# Side-chain requirements at an antibody interface with an AlpA family phage regulatory protein

The site on this AlpA family phage regulatory protein posed a mixed chemical problem. Its helices and loops placed hydrophobic side chains, basic residues and exposed backbone close together, so an antibody Fv had to cover nonpolar surface without leaving polar groups unpaired. All structures and binding effects described here were computed, and none was measured.

Target sequence: MAKETIPTSGMIRPKRLAELLGVSESTIWRKAKNGTLPRPVKLSERVAAFDAVEINRWLAERREVA

Starting Fv: VH: QITLKESGPTLVKPTQTLTLTCTVSGFSLTKYNVNWIRQPPGKALEWLGVITLAGITLYNAAFMSRLTITKDNSKNQVVLTMNNMDPVDTATYYCARTTQLDDSEILLYWGQGTLVTVSS VL: DIQMTQSPSSLSASVGDRVTITCKASQDIDDELAWYQQKPGKAPKLLIYDASRRATGVPDRFSGSGYGTDFTFTISSLQPEDIATYFCQQYNDFSLTFGQGTKLEIK

This is the structural model for those sequences.
Amino acid sequence: MAKETIPTSGMIRPKRLAELLGVSESTIWRKAKNGTLPRPVKLSERVAAFDAVEINRWLAERREVA
Amino acid sequence: QITLKESGPTLVKPTQTLTLTCTVSGFSLTKYNVNWIRQPPGKALEWLGVITLAGITLYNAAFMSRLTITKDNSKNQVVLTMNNMDPVDTATYYCARTTQLDDSEILLYWGQGTLVTVSS
Amino acid sequence: DIQMTQSPSSLSASVGDRVTITCKASQDIDDELAWYQQKPGKAPKLLIYDASRRATGVPDRFSGSGYGTDFTFTISSLQPEDIATYFCQQYNDFSLTFGQGTKLEIK
Repeated sequence: MAKETIPTSGMIRPKRLAELLGVSESTIWRKAKNGTLPRPVKLSERVAAFDAVEINRWLAERREVA
Repeated sequence: QITLKESGPTLVKPTQTLTLTCTVSGFSLTKYNVNWIRQPPGKALEWLGVITLAGITLYNAAFMSRLTITKDNSKNQVVLTMNNMDPVDTATYYCARTTQLDDSEILLYWGQGTLVTVSS
Repeated sequence: DIQMTQSPSSLSASVGDRVTITCKASQDIDDELAWYQQKPGKAPKLLIYDASRRATGVPDRFSGSGYGTDFTFTISSLQPEDIATYFCQQYNDFSLTFGQGTKLEIK
């Protein structure tokens, strides 16, 4: 069975993370704000993204990847 | 019409592996997440895990050591595998999809459920 | 995990009564709470989401309120068909959790 993977390094845009987790972008922002998802890094005044290493660490606490 | 239906064995012996299949219709597994939830007789619902449209899985920490969720998008099937079954795992098992309101992990569409009894 | 504590565990009321059920979250979940009705042998049915919004087709007698940690579900005038178990669910965390349920009976 094929599945997409989250990048192992670099930055993940909020829209891409939302697509991978099957939730809205607003849900990504709400969970980042409430601490149930790692906080994003500001890349510029209007751009933020998630550190792939931190996202993968967060995932490892919740599943084993097959 | 959106439907989900659980199928698999209704009786499992202790230590055996349970495999349940959720067959979906009316929506694509490439567009929606599917959750597994169980309900022991007379007890609260327990969320087991989710497989996302992208194939990412998230599990309840209490079950993650013996739980695997997989899917086949072309067959419209989501498969739950739970190792080392114990009589306390006796429950009705449901698969469920989130609402059309994509902002929430609210479970609007549920399968009918299948009772799995674990006994020797 | 976010724990949901529901009270009471059972409730007996007469047709026409106002029924109130509460859920308390172990941490702030904003308004990310749903209420479900479950009749014996059936899958749960969504009634309320985002603490206070009725799902499509749900009668006006069902309502919800709350924000943060304390939430209330109300049936304004109990009907015979409302005999069921009711429970809350939080979705503030990706790891979903449910209240233990309130069994509602007609006396």

Residues were numbered sequentially along each chain, and binder residues are marked heavy or light. Each step placed one mutation in the template, the best design so far, which was replaced only when predicted binding improved.

## CDR-L3 and the end of CDR-H2

Versus the starting template, light D93I was predicted to bind worse. The CDR-L3 aspartate had rested against target T36, whereas the mutant could not be placed reliably on the target. A bulky, branched hydrophobe may have suited this loop poorly.

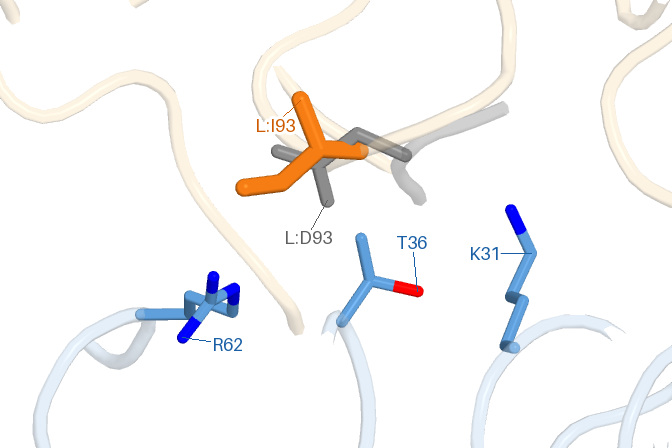
Light D93I is shown with the old side chain in gray, the new one in orange, and target K31, T36 and R62 in blue. Only one of the repeated predictions is pictured each time, with dashes for its possible hydrogen bonds; a bond that most other predictions lack is treated as absent in the text.

Predicted binding deteriorated after heavy Y59E. The tyrosine had lain against target R63 and shared a main-chain hydrogen bond with target R62. Glutamate might have seemed a natural partner for these arginines, but it yielded no dependable structure, suggesting that charge could not replace the aromatic surface.

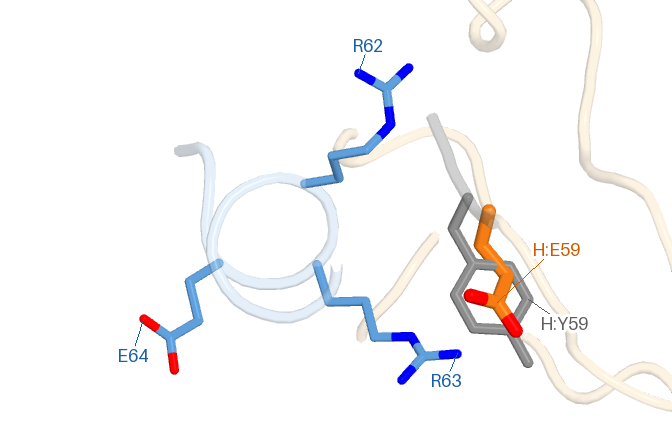
Heavy Y59E is shown with target R62, R63 and E64.

## CDR-H3 and the light-chain loops

Heavy Q100R was likely a large improvement in predicted binding, and it entered the template. The glutamine had made no lasting target contact, while the arginine lay against target S24. Heavy E105 also gained hydrogen bonds to the target S24 backbone and to target T27, along with packing against the latter. The arginine may therefore have helped both directly and by organising CDR-H3.

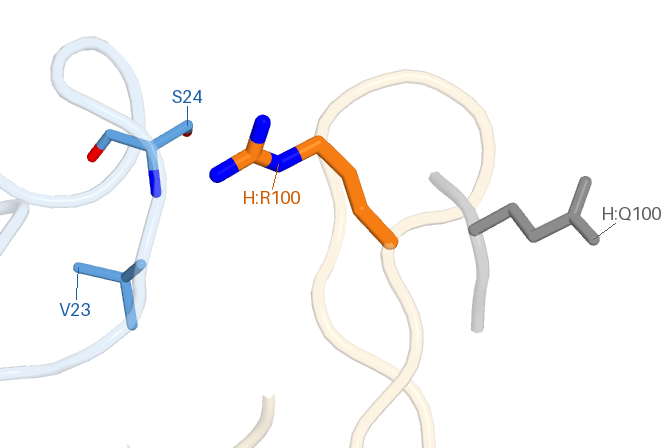
Heavy Q100R is shown with target V23 and S24.

After heavy E105H, the computed affinity was far lower. The glutamate had supplied those hydrogen bonds while touching target V23 and T27, and the histidine variant had no credible binding geometry. A mostly neutral ring probably could not reproduce the acceptor arrangement of a carboxylate.

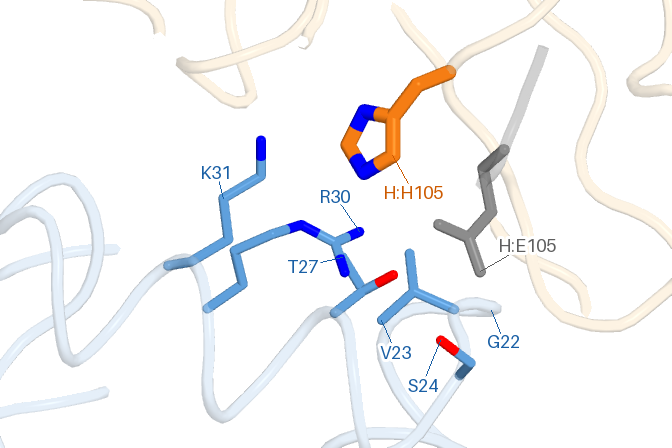
Heavy E105H is shown with target residues including V23, S24 and T27.

According to the prediction, light D31K made the binder better at holding the target, and it was carried forward. Neither residue at this CDR-L1 position touched the target consistently. Among scattered changes elsewhere, heavy I56 gained contact with target L21 and heavy T57 lost a hydrogen bond to target R63. These shifts did not clearly explain the gain.

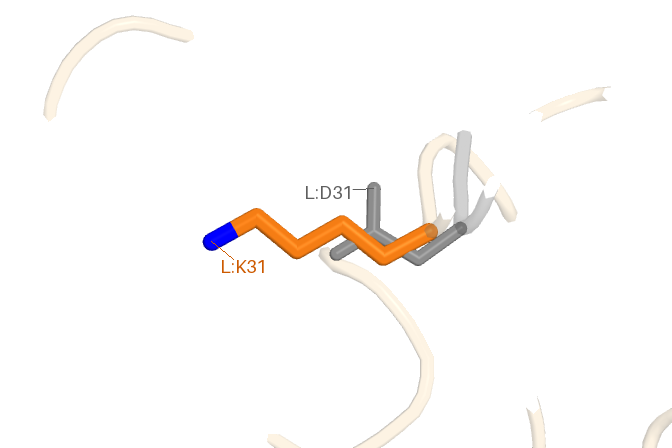
Light D31K is shown with no target residue close enough to be drawn.

Versus the template, light N92D was predicted to bind far worse. The aspartate still hydrogen-bonded to target N34 and, through its backbone, to target K31, but its backbone bond to N34 disappeared. Light E32 also lost its salt bridge to target K31. The added charge may have disturbed the polar network around that lysine.

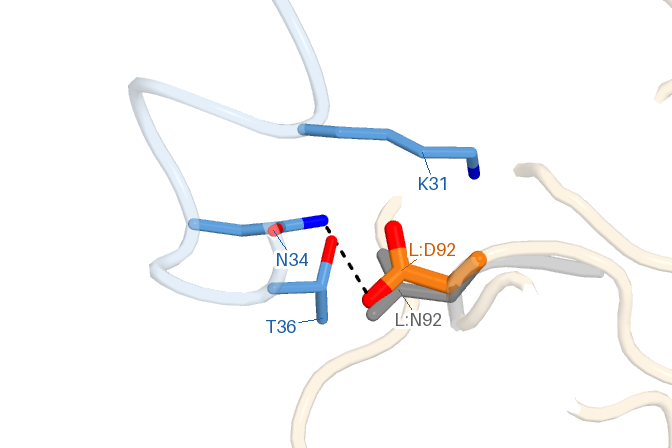
Light N92D is shown with target K31, N34 and T36.

Modelled binding remained comparable after heavy D103N, so the template kept its aspartate. Both residues leaned on target S26 and bonded to target S24, T27 and R30 through their own backbone, which plausibly made the charge dispensable.

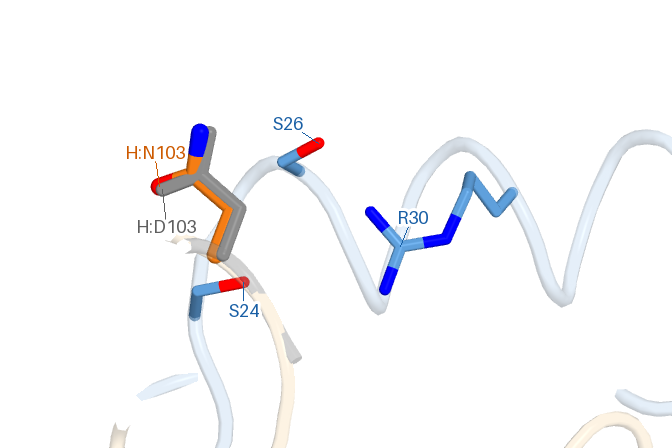
Heavy D103N is shown with target S24, S26 and R30.

Heavy S104T was likely a wash in predicted binding and was not retained. Serine had only grazed target R30, and threonine merely brushed target T27 and R30, so the extra methyl group apparently found little to bury.

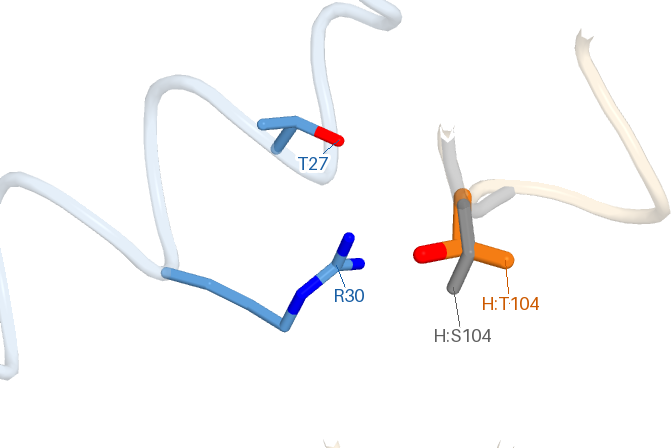
Heavy S104T is shown with target T27 and R30.

After heavy E105T, the expected affinity was far lower. Threonine scarcely reached target V23 and T27 and made none of the glutamate's hydrogen bonds. Heavy R100 also lost its hold on target V23 and S24, suggesting that the two CDR-H3 side chains supported each other.

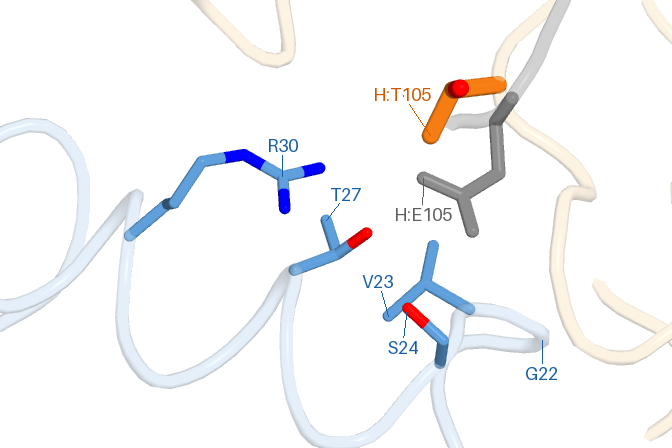
Heavy E105T is shown with target residues including V23, S24 and T27.

According to the prediction, light F94D made the binder far worse at holding the target. The phenyl ring had sat against target K31 and W58, and the mutant gave no trustworthy complex. A small carboxylate, costly to strip of water, was presumably a poor substitute beside the tryptophan.

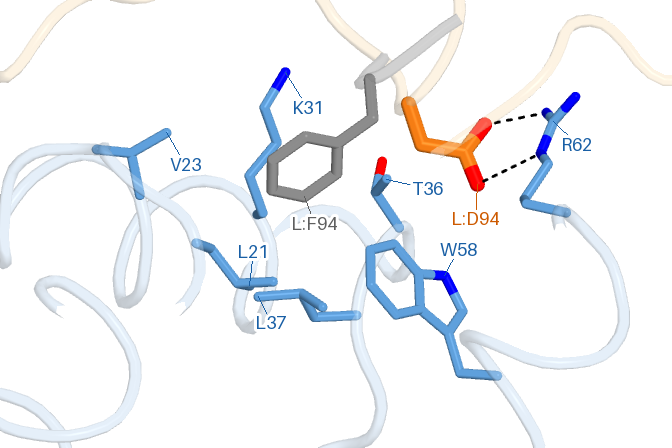
Light F94D is shown with target residues including K31, L37 and W58.

Versus the template, light D93G bound about equally well in the prediction and was not adopted. Glycine exchanged contact with target T36 for a backbone hydrogen bond to target K31. Light F94 shifted its contact from target K31 to R62, and light E32 lost its salt bridge to that lysine. Together with the isoleucine result, this suggested that removing the side chain was easier than adding hydrophobic bulk.

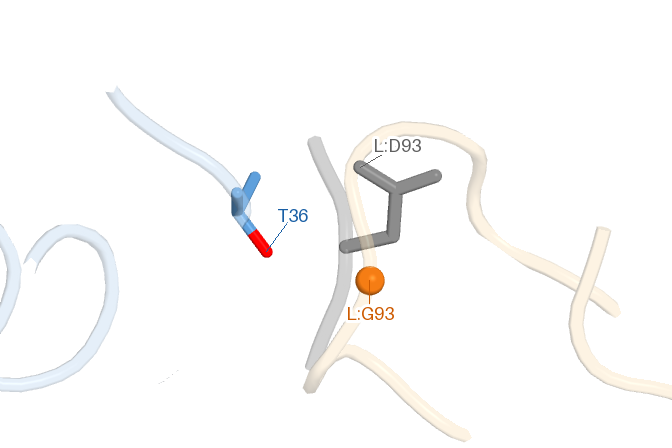
Light D93G is shown with target T36.

## The heavy-chain loops around target E19 to T27

Computed binding deteriorated after heavy A54N. The CDR-H2 alanine had nestled against target L20, whereas asparagine touched target E4 and hydrogen-bonded to the target E19 backbone. Heavy L53 also lost contact with target G22. The new polar bond apparently did not repay the loss of close packing.

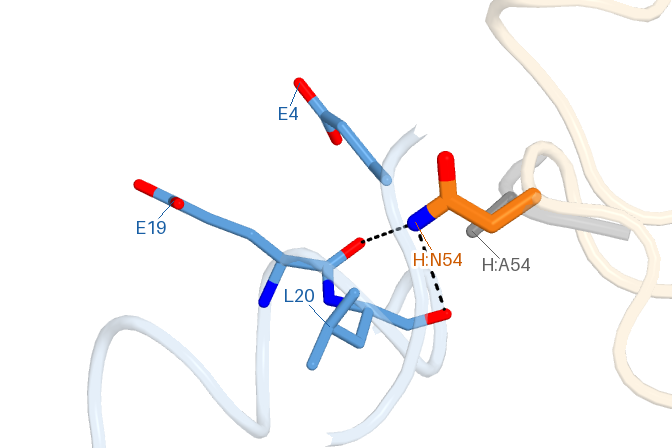
Heavy A54N is shown with target E4, E19 and L20.

Heavy D103K was predicted to be a wash, leaving the template unchanged. Even with the charge reversed, the backbone bonds to target S24, T27 and R30 persisted, as did contact with target S26. This strengthened the inference that the position worked mainly through its main chain.

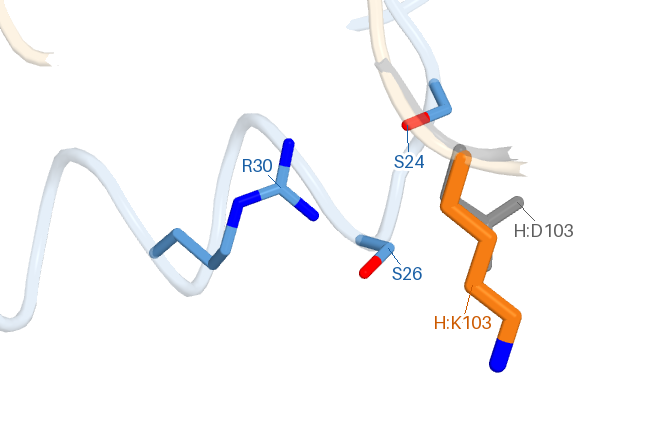
Heavy D103K is shown with target S24, S26 and R30.

After heavy N33A, the predicted affinity was far lower. The CDR-H1 amide had hydrogen-bonded to the backbone of target L21 and G22, which a methyl group could not do. No reliable arrangement emerged for the mutant, consistent with the asparagine serving as an anchor.

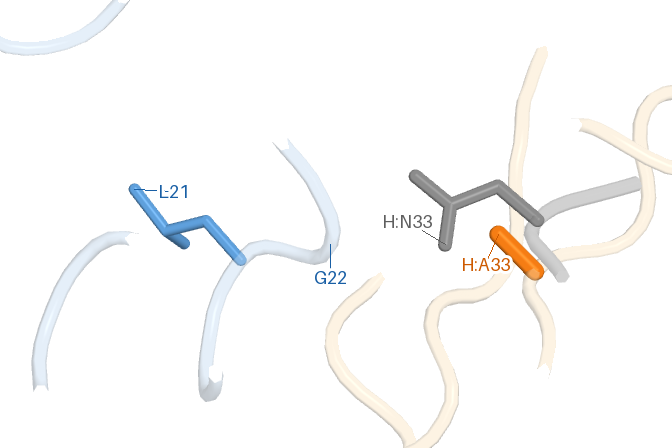
Heavy N33A is shown with target L21 and G22.

According to the prediction, heavy I106L made the binder better at holding the target, and it joined the template. Neither isomer made persistent target contact, and the only change was that heavy L53 ceased touching target G22. The contacts thus left the gain unexplained, although leucine may have better suited the conformation of CDR-H3.

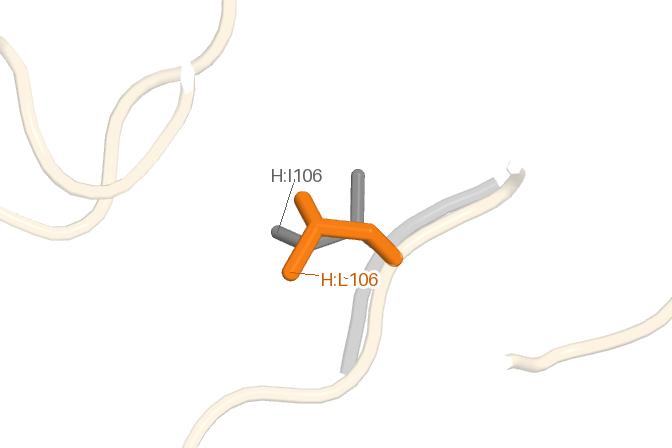
Heavy I106L is shown with no target residue close enough to be drawn.

Versus this template, heavy G55A was expected to bind about equally well and was not kept. Glycine had only skimmed target V65 and A66, and alanine had no stable target partner, so little seemed to be at stake.

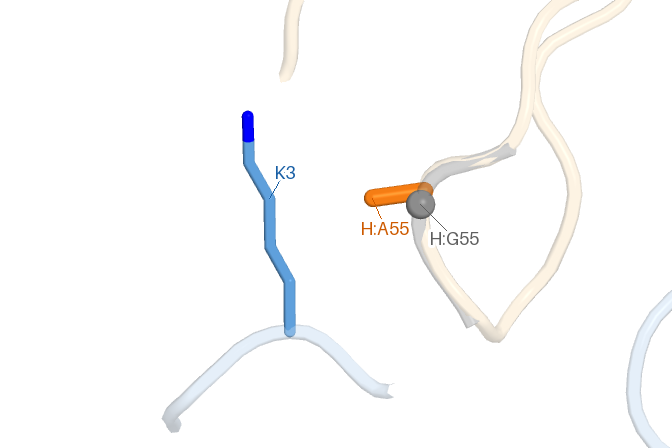
Heavy G55A is shown with target K3.

Heavy E105I was likely a large setback for modelled binding. Isoleucine still touched target V23 but could not hydrogen-bond to target S24 or T27, and heavy R100 and D103 also lost contacts. As with histidine and threonine, the result pointed to a need for both the reach and the acceptor atoms of glutamate.

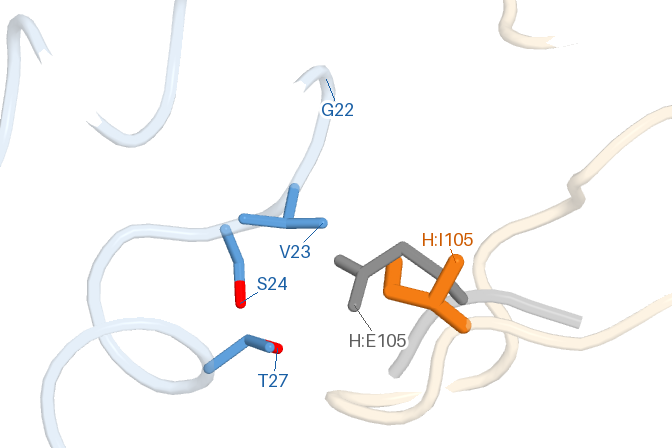
Heavy E105I is shown with target G22, V23, S24 and T27.

Predicted binding deteriorated after heavy A54Y. Tyrosine kept the alanine's contacts with target E4 and L20 and added target M1 and E19, so lost contacts did not explain the result. Since asparagine had also fared worse, the position probably favored a small residue.

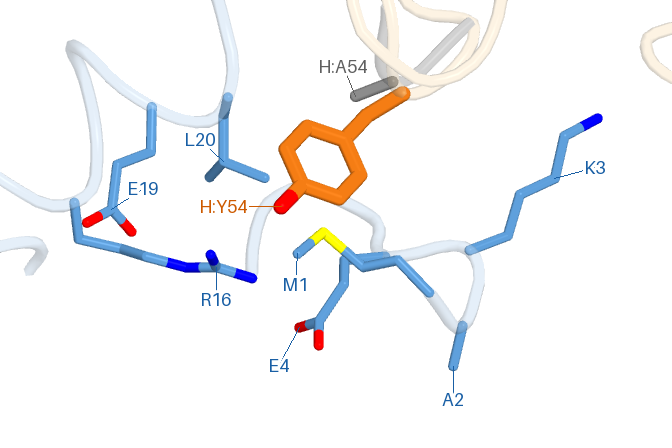
Heavy A54Y is shown with target residues including M1, E4, E19 and L20.

## The interface as a whole

The best design combined heavy Q100R, light D31K and heavy I106L. It was predicted to bind far better than the starting Fv, with moderate confidence in the modelled interface.

Final Fv: VH: QITLKESGPTLVKPTQTLTLTCTVSGFSLTKYNVNWIRQPPGKALEWLGVITLAGITLYNAAFMSRLTITKDNSKNQVVLTMNNMDPVDTATYYCARTTRLDDSELLLYWGQGTLVTVSS VL: DIQMTQSPSSLSASVGDRVTITCKASQDIDKELAWYQQKPGKAPKLLIYDASRRATGVPDRFSGSGYGTDFTFTISSLQPEDIATYFCQQYNDFSLTFGQGTKLEIK

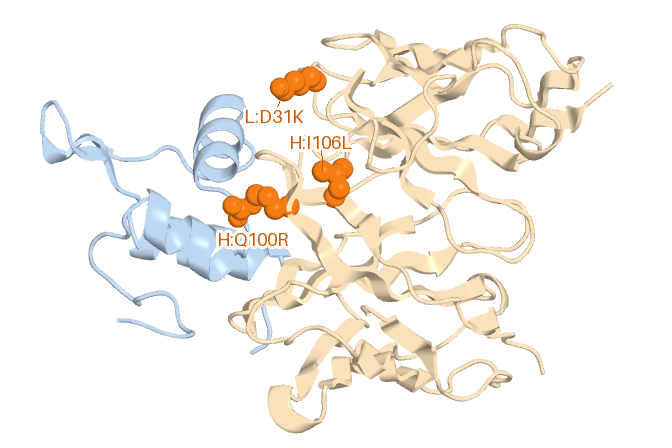
The final complex is shown with the target in pale blue, the binder in pale orange, and side chains that differ from the start as orange spheres.

The predictions favored a binder that satisfied the exposed backbone from target L21 to S24, using an amide at heavy N33, an arginine at heavy 100 and a long carboxylate at heavy E105. They also favored an aromatic ring at light F94 against target W58, a neutral amide at light N92 beside the salt bridges of light E32, a tyrosine at heavy 59 and a small side chain at heavy 54. Lysine at light 31 and leucine at heavy 106 were preferred without steady target contact, while heavy 55, 103 and 104 tolerated the substitutions tried.

The predictions argued against replacing the hydrogen-bonding side chains of heavy N33 and E105, and against adding bulk at heavy 54 or a branched hydrophobe at light 93. Despite the target's nearby lysine and arginines, they also disfavored new acidic residues at heavy 59, light 92 and light 94.